Changing a three-helix minibinder against an ArsR family transcriptional regulator, one candidate at a time

The target is an ArsR family transcriptional regulator from Micromonosporaceae.

Target sequence: MTIPVVASRADVQVAARLFHGLAEPTRLALLTVLLDGERTVTELVRAVGASQSGVSGHLACLRSCGLVTSSPGPGRSVRYRLASTSLHTLLRAAEELLADGGHPVTLCAEQGSQYL
Starting binder: HDDDEIVEILEEIFDILAEIFDILAELENEVEEYIKERGLEGDEIAERILDKIGEAFDELMIAFDIFMDIVDEYLDEEEADEFRERLMDFFSRR

Backbone model:
Amino acid sequence: MTIPVVASRADVQVAARLFHGLAEPTRLALLTVLLDGERTVTELVRAVGASQSGVSGHLACLRSCGLVTSSPGPGRSVRYRLASTSLHTLLRAAEELLADGGHPVTLCAEQGSQYL
Amino acid sequence: HDDDEIVEILEEIFDILAEIFDILAELENEVEEYIKERGLEGDEIAERILDKIGEAFDELMIAFDIFMDIVDEYLDEEEADEFRERLMDFFSRR
């Protein structure tokens, strides 16, 4: 008989907030665009083909989950970037998990084969 | 004492920022519908108007950032998490 190990309630709630932030297709798409570098909201709007209001709202959600940060850009623009490079590792693990289940996807673009 | 008043003030400020967001979103939608109805996709003036609306959204999002910085600085973790969840709920419906 094995004794189960249960993470603390507080730790699970923090982790759940992270996954909640990831659990929307447009937010996930925004994160994949940011893997290649910081972007303004206008650049993100063009990349995912959504409205300014929609992208701005999703970015607010991602920031509240600790997945992105922002800083002032040129003029009145705001630049967004991933809060941590660990997100790259997380998305790679998600690709691997999905491929193991027979659903191969690409979340991290392989533009220079630097992510073997 | 003053902590309860501060939370109430911050709730009112959040509601104001949220109302401004909704007004800008309605404006964006109406402008985009006008552009589509008139076949103005890619028109120089239409694009400049959309760019200006985008700049307004950028400034509003800076205000939300400042708001959350204040929440994180002056409120305890539980109260700050409540505002973080309120923000998530508001924007998830968008």

Everything below, structures and outcomes alike, was computed with a structural model rather than measured, so read each effect as likely but unverified.

The first candidate carried Phe21→Leu + Ile62→Tyr. In the starting binder, Phe21 on helix 1 lay against target Ser53, and Ile62 on helix 2 against target Val78. The pair ranked lower than the starting binder, which stayed the incumbent. The model could not place the altered interface reliably, so there are no new contacts to read. Tyr is larger and more polar than Ile, which may have suited the spot by Val78 poorly, but the two replacements were not separated.

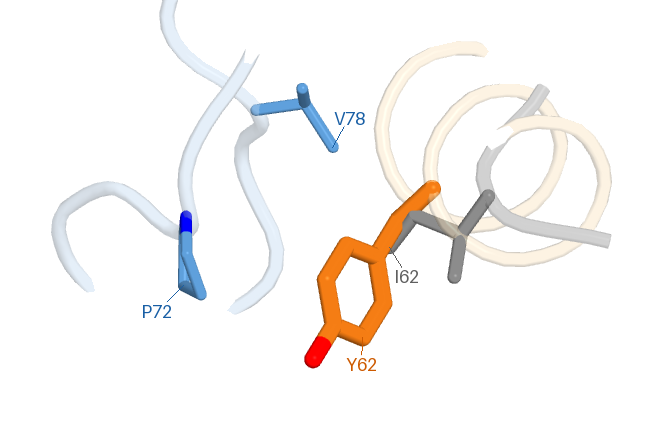
Close-up of Ile62→Tyr near target Pro72 and Val78, with the old side chain in gray, the new one in orange and the target's residues in blue. These views use one predicted model apiece and draw its polar contacts as dashes; the text follows the consensus of the predictions, so the two can differ.

Next came Phe91→Ile + Ser92→Asp, both on helix 3. Phe91 had packed against target Gly57 and Ala60, while Ser92 made only marginal contact with target His20, Arg27 and Cys61. This candidate is expected to be a stronger binder, and it became the incumbent. Ile91 now touched target Gly57, His58 and Cys61, and Asp92 formed a salt bridge with target Arg27. An acid opposite an arginine is a natural match, though the shares of the two replacements are unknown. Elsewhere, the side chain of binder Arg84 gained a hydrogen bond to the backbone of target Ser64.

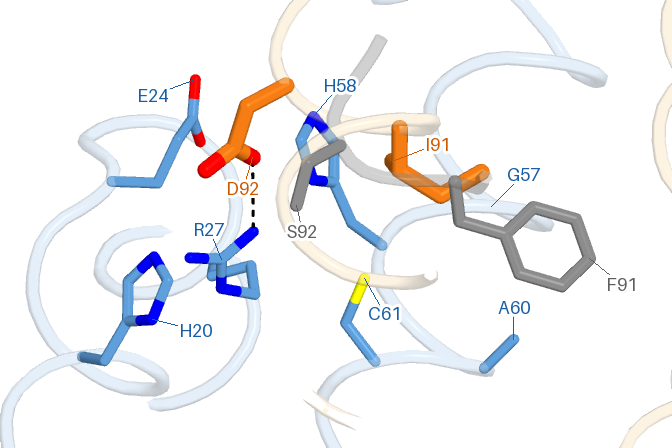
Close-up of Phe91→Ile and Ser92→Asp with target His20, Glu24, Arg27, Gly57, His58, Ala60 and Cys61.

Asp65→Tyr + Arg84→Glu was built on that design. Asp65, on helix 2, made a salt bridge with target Arg63. Arg84, on helix 3, held the backbone of target Ser64 but sat near target Arg17, a like charge. The candidate ranked far lower, and the incumbent stayed. No dependable placement came out for either new side chain. The bulk of Tyr at 65 may have been hard to accommodate, but Glu84 could equally be involved.

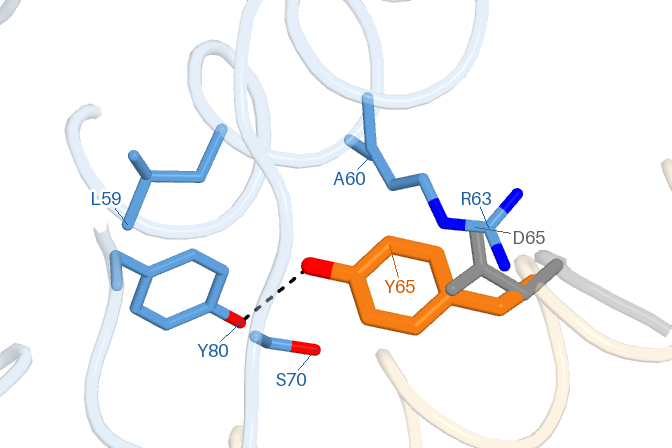
Close-up of Asp65→Tyr with target Leu59, Ala60, Arg63, Ser70 and Tyr80.

Glu55→Lys + Asp92→Ile changed two acids. Glu55, on helix 2, only grazed target Arg76, whereas Asp92 held its salt bridge with target Arg27. The result was a large predicted loss, and the incumbent was kept. Again the interface could not be modelled with confidence. Ile cannot pair with Arg27, and Lys brings a positive charge towards Arg76; either could have contributed.

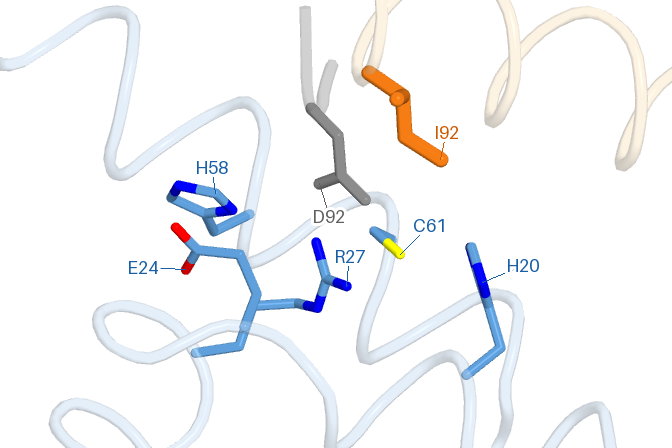
Close-up of Asp92→Ile with target His20, Glu24, Arg27, His58 and Cys61.

The following candidate combined Glu28→Ile + Asp92→His. On helix 1, the Glu28 side chain hydrogen-bonded to the backbone of target Gln52 and Ser53 and to the Ser53 side chain, and also packed on Gln52. Asp92 was still paired with target Arg27. This one is predicted to bind much more weakly, so the incumbent did not change. The new contacts could not be assigned. Ile has no polar group with which to replace the hydrogen bonds of Glu28, a plausible part of the loss alongside the change at 92.

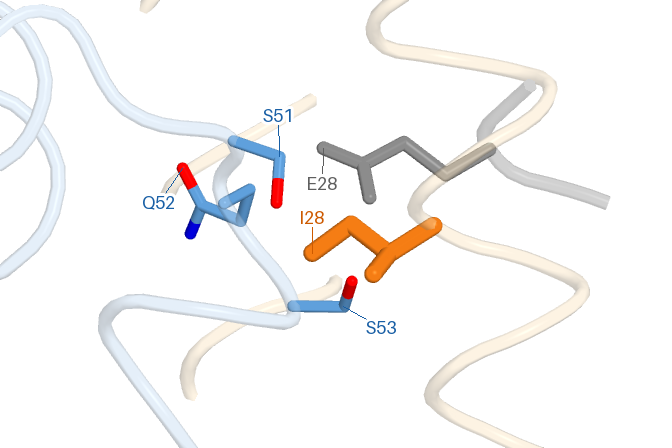
Close-up of Glu28→Ile with target Ser51, Gln52 and Ser53.

Asp81→Gln + Leu87→Met stayed on helix 3. Asp81 packed on target Arg17 and made a salt bridge with it; Leu87 packed on target Ala60 and Cys61. The candidate ranked lower, and the incumbent remained. Gln81 still lay against Arg17 but, being neutral, had no salt bridge, while Met87 kept both of Leu87's contacts. Binder Glu85 also lost its hydrogen bond to target His20. The missing charge pair is a reasonable suspect, not an isolated cause.

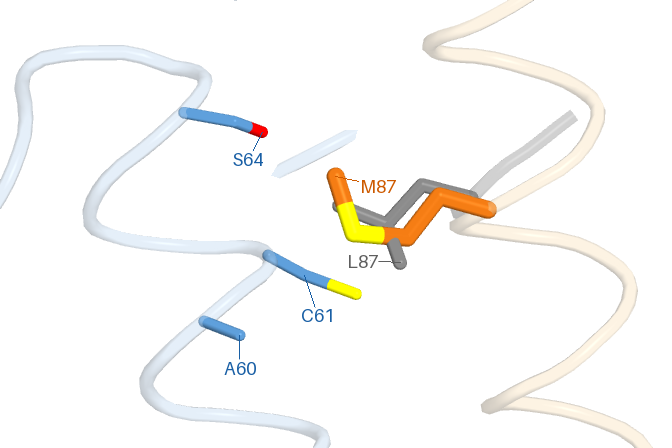
Close-up of Leu87→Met with target Ala60, Cys61 and Ser64.

Glu28→Asn + Asp65→Arg returned to two positions already described: Glu28 with its hydrogen bonds to target Gln52 and Ser53, and Asp65 with its salt bridge to target Arg63. The outcome was a large predicted loss, leaving the incumbent in place. The modelled pose was too uncertain to list contacts. Arg65 would set positive against positive near Arg63, and Asn is shorter than Glu, so both replacements are under suspicion.

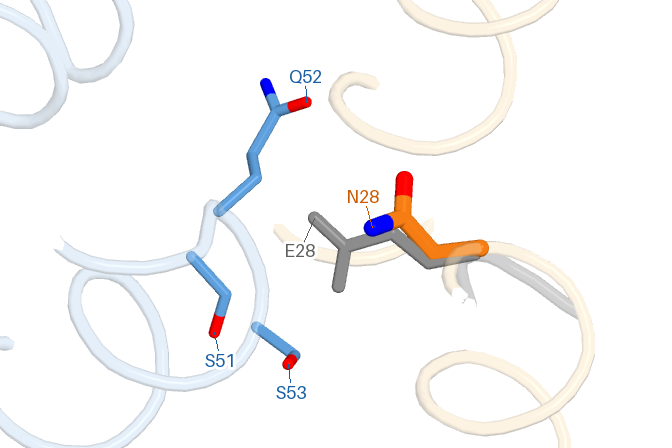
Glu28→Asn laid onto the earlier design's pose, with target Ser51, Gln52 and Ser53.

Met61→Leu was tried alone. Met61, on helix 2, packed on target Ser56 and Ala60. The candidate ranked higher and became the incumbent. Leu61 kept both contacts and added target Leu59 and Tyr80. Since nothing else was changed, the predicted gain belongs to this replacement, probably through the wider nonpolar contact.

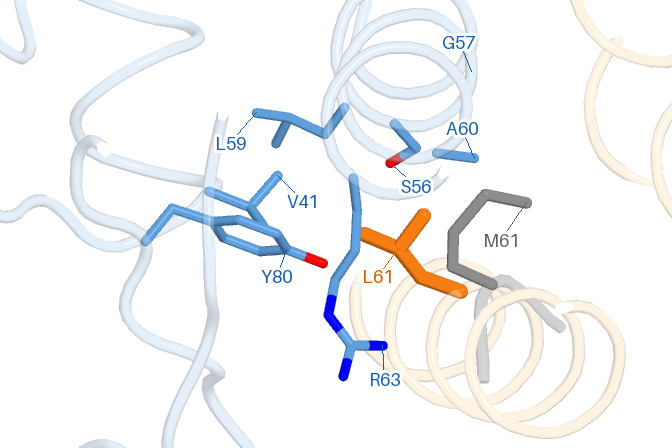
Close-up of Met61→Leu with target Val41, Ser56, Gly57, Leu59, Ala60, Arg63 and Tyr80.

Asp65→Ser + Ile91→Phe followed. Asp65 was in its salt bridge with target Arg63, and Ile91 packed on target Gly57, His58 and Cys61. The pair is expected to be a far weaker binder, and the incumbent held. Ser65 still touched Arg63 without the salt bridge; Phe91 gave up His58 and picked up Ala60. Asp92 gained a hydrogen bond to target His20, but binder Leu61, Met68 and Leu87 each lost a contact. The larger Phe may have disturbed the packing, though these shifts hardly account for so large a drop.

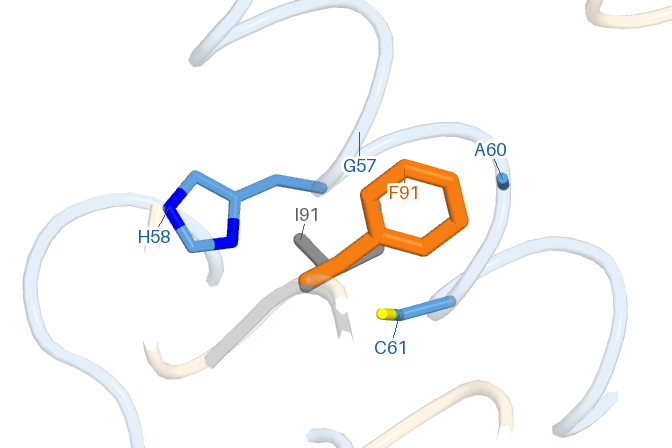
Close-up of Ile91→Phe with target Gly57, His58, Ala60 and Cys61.

Met88→Ile was another single replacement. Met88, on helix 3, packed on target His20, Gly21, Arg27, Cys61 and Cys65. The candidate ranked about level with the incumbent, which was retained. Ile88 touched only His20 and Cys61, as might be expected of a shorter side chain, yet the lost contacts seemed to cost little.

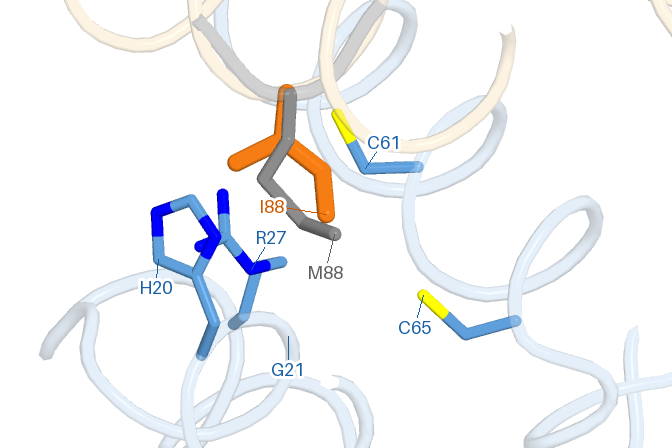
Close-up of Met88→Ile with target His20, Gly21, Arg27, Cys61 and Cys65.

Met68→Phe, also alone, altered a helix 2 residue that packed on target Ser64. It is predicted to bind more tightly, and it became the incumbent. Phe68 packed on the same Ser64 and on nothing new, so the contacts do not explain the gain.

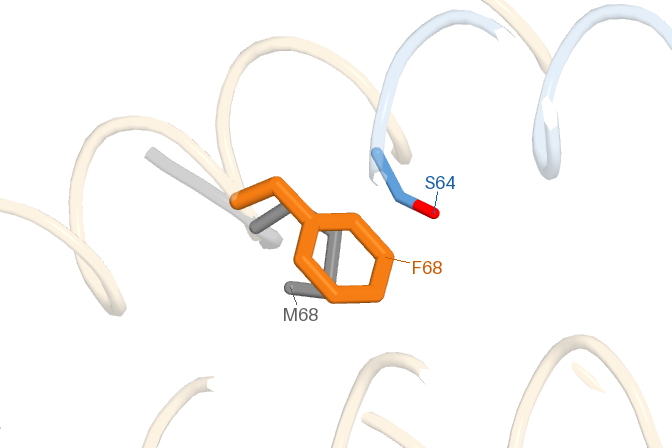
Close-up of Met68→Phe with target Ser64.

Phe64→His swapped one aromatic ring for a more polar one on helix 2, where Phe64 packed on target Ala60. No real change was predicted, and the incumbent was kept. His64 rested on Ala60 just as Phe64 had, in line with the flat result.

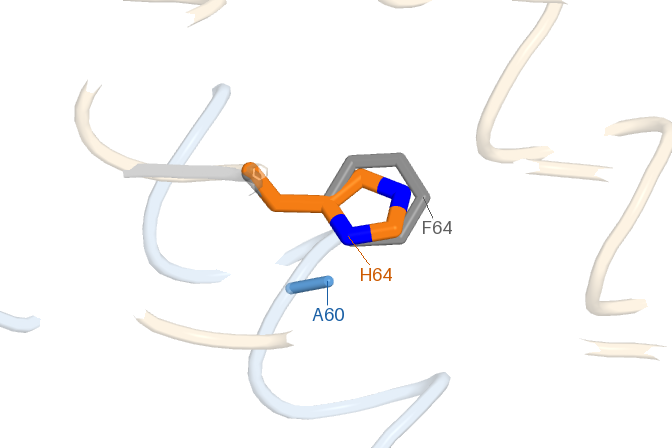
Close-up of Phe64→His with target Ala60.

Asp81→Gly + Glu85→Asp rearranged the acids on helix 3. Asp81 had its salt bridge with target Arg17, and Glu85 a hydrogen bond to target His20. The candidate came out roughly even with the incumbent, which stayed. Gly81 hydrogen-bonded to Arg17 through its own backbone, and Asp85 took over a salt bridge with Arg17, giving up His20. Keeping an acid on Arg17 may be why the change was tolerated.

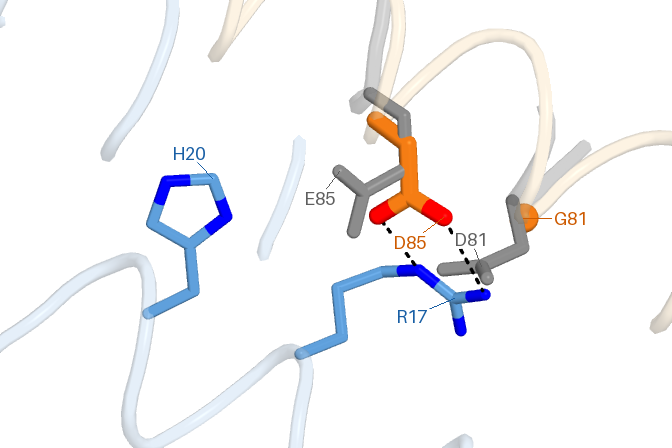
Close-up of Glu85→Asp and Asp81→Gly with target Arg17 and His20.

Phe21→His + Phe57→Leu altered two aromatic residues. Phe21 packed on target Ser53 and Gly57, and Phe57, on helix 2, on target Gln52, Ser53 and Ser56. The predicted ranking barely moved, and the incumbent was not replaced. The His21 side chain hydrogen-bonded to the backbone of Ser53, while Leu57 kept Gln52 and Ser53 but lost Ser56. The new polar contact may have offset some lost packing.

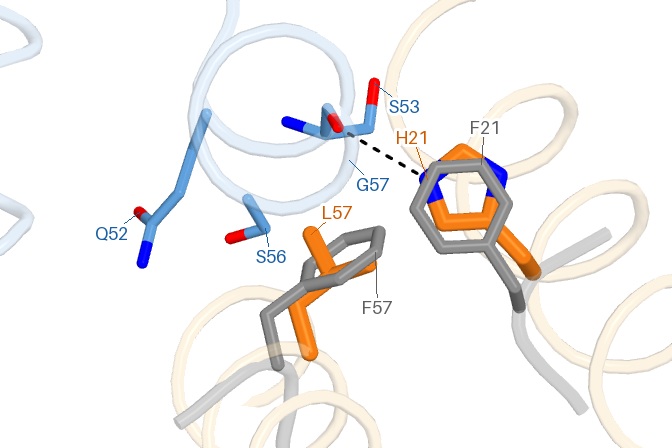
Close-up of Phe57→Leu and Phe21→His with target Gln52, Ser53, Ser56 and Gly57.

Asp58→Gly + Asp92→Trp removed two more acids. Asp58, on helix 2, had slight contact with target Val41, Gln52, Arg76, Ser77 and Val78; Asp92 was paired with target Arg27. This candidate ranked far lower, and the incumbent stayed. Gly58 kept only a faint touch on Val78, and Trp92 settled on nothing in the target. Trp cannot replace a salt bridge, which probably contributed, but Gly58 may have too.

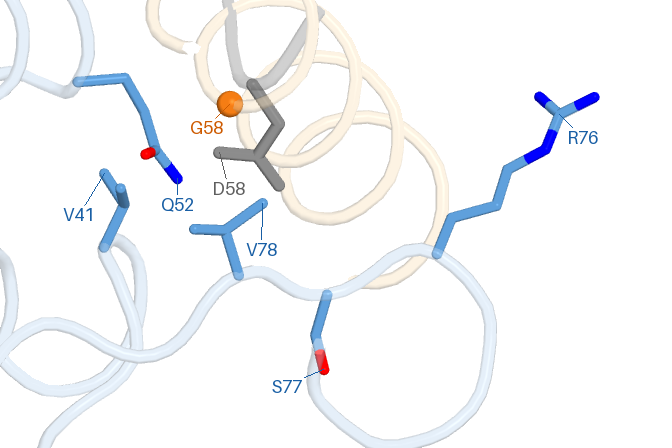
Close-up of Asp58→Gly with target Val41, Gln52, Arg76, Ser77 and Val78.

Gly54→Ala + Asp65→Ala put two small side chains on helix 2. Gly54 made slight contact with target Gln52; Asp65 had its salt bridge with target Arg63 and a hydrogen bond to target Ser70. The pair is expected to be a stronger binder and became the incumbent. Ala54 now packed on Gln52, and Ala65 still packed on Arg63 without the polar bonds. Ala54's added nonpolar contact may have helped, but the replacements were not tested apart.

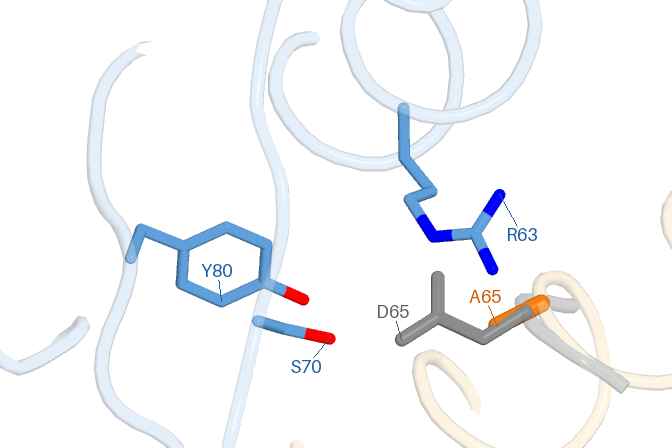
Close-up of Asp65→Ala with target Arg63, Ser70 and Tyr80.

Arg38→Asn changed a helix 1 residue with no steady contact to the target. It brought a large predicted loss, so the incumbent was kept. Asn38 touched nothing either, but binder Asp58 and Ile62 lost their packing on target Val78, and Asp69 its salt bridge with target Arg63. The effect looks indirect, and the contacts do not show how it arose.

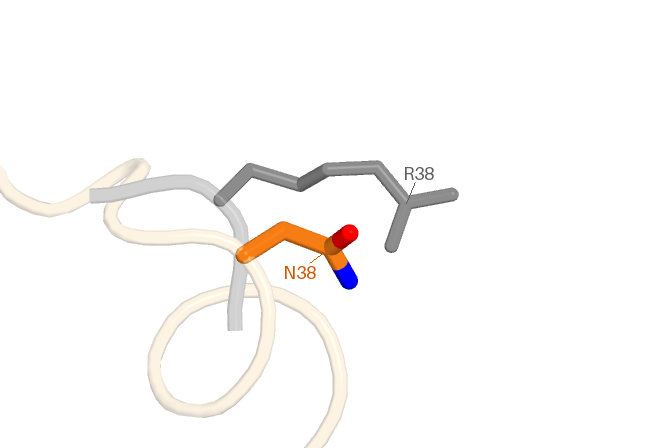
Close-up of Arg38→Asn, with no target residue near enough to be drawn.

The best design overall is therefore the one carrying Gly54→Ala, Met61→Leu, Asp65→Ala, Phe68 in place of Met68, Phe91→Ile and Ser92→Asp. It ranked far higher than the starting binder, with a confidently modelled interface.

Final binder: HDDDEIVEILEEIFDILAEIFDILAELENEVEEYIKERGLEGDEIAERILDKIAEAFDELLIAFAIFFDIVDEYLDEEEADEFRERLMDFIDRR

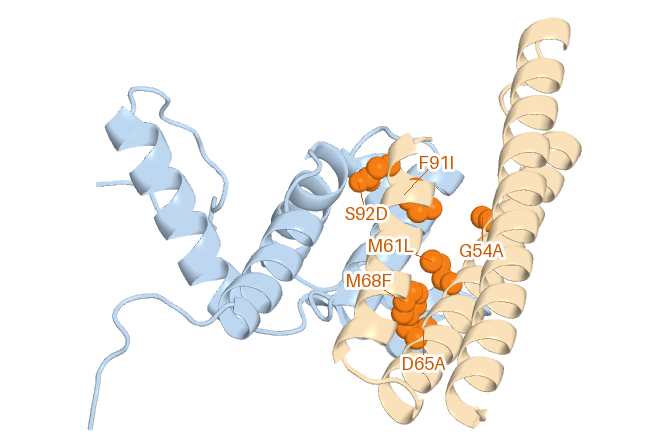
The whole final complex, with the target in pale blue, the binder in pale orange and the side chains that differ from the start as orange spheres.

What the predictions favor for this target is a nonpolar core ringed by acids. At 61, Leu is the best-supported choice, reaching target Ser56, Ala60 and Tyr80. Phe at 68 was also favored on its own, for reasons the contacts leave open. Ile at 91 suits the patch of Gly57, His58 and Cys61 better than Phe, as far as paired replacements can show. Positions 64 and 88 look forgiving, as do 21 and 57 for the His and Leu tried together.

Acids are favored facing the target's arginines: Asp92 for Arg27, and an acid at 81 or 85 for Arg17. Every candidate that lost Asp92 fell far behind, though always with a second replacement. Glu28, which binds target Gln52 and Ser53, has the same kind of support and the same caveat. Position 65 is different: Ala was accepted there alongside Ala54, with Asp69 still paired to Arg63, whereas Tyr, Arg and Ser all appeared in much weaker candidates. The predictions advise against bulk or positive charge at 65, against nonpolar residues at 28 and 92, and against assuming that a residue far from the target, such as Arg38, is free to change.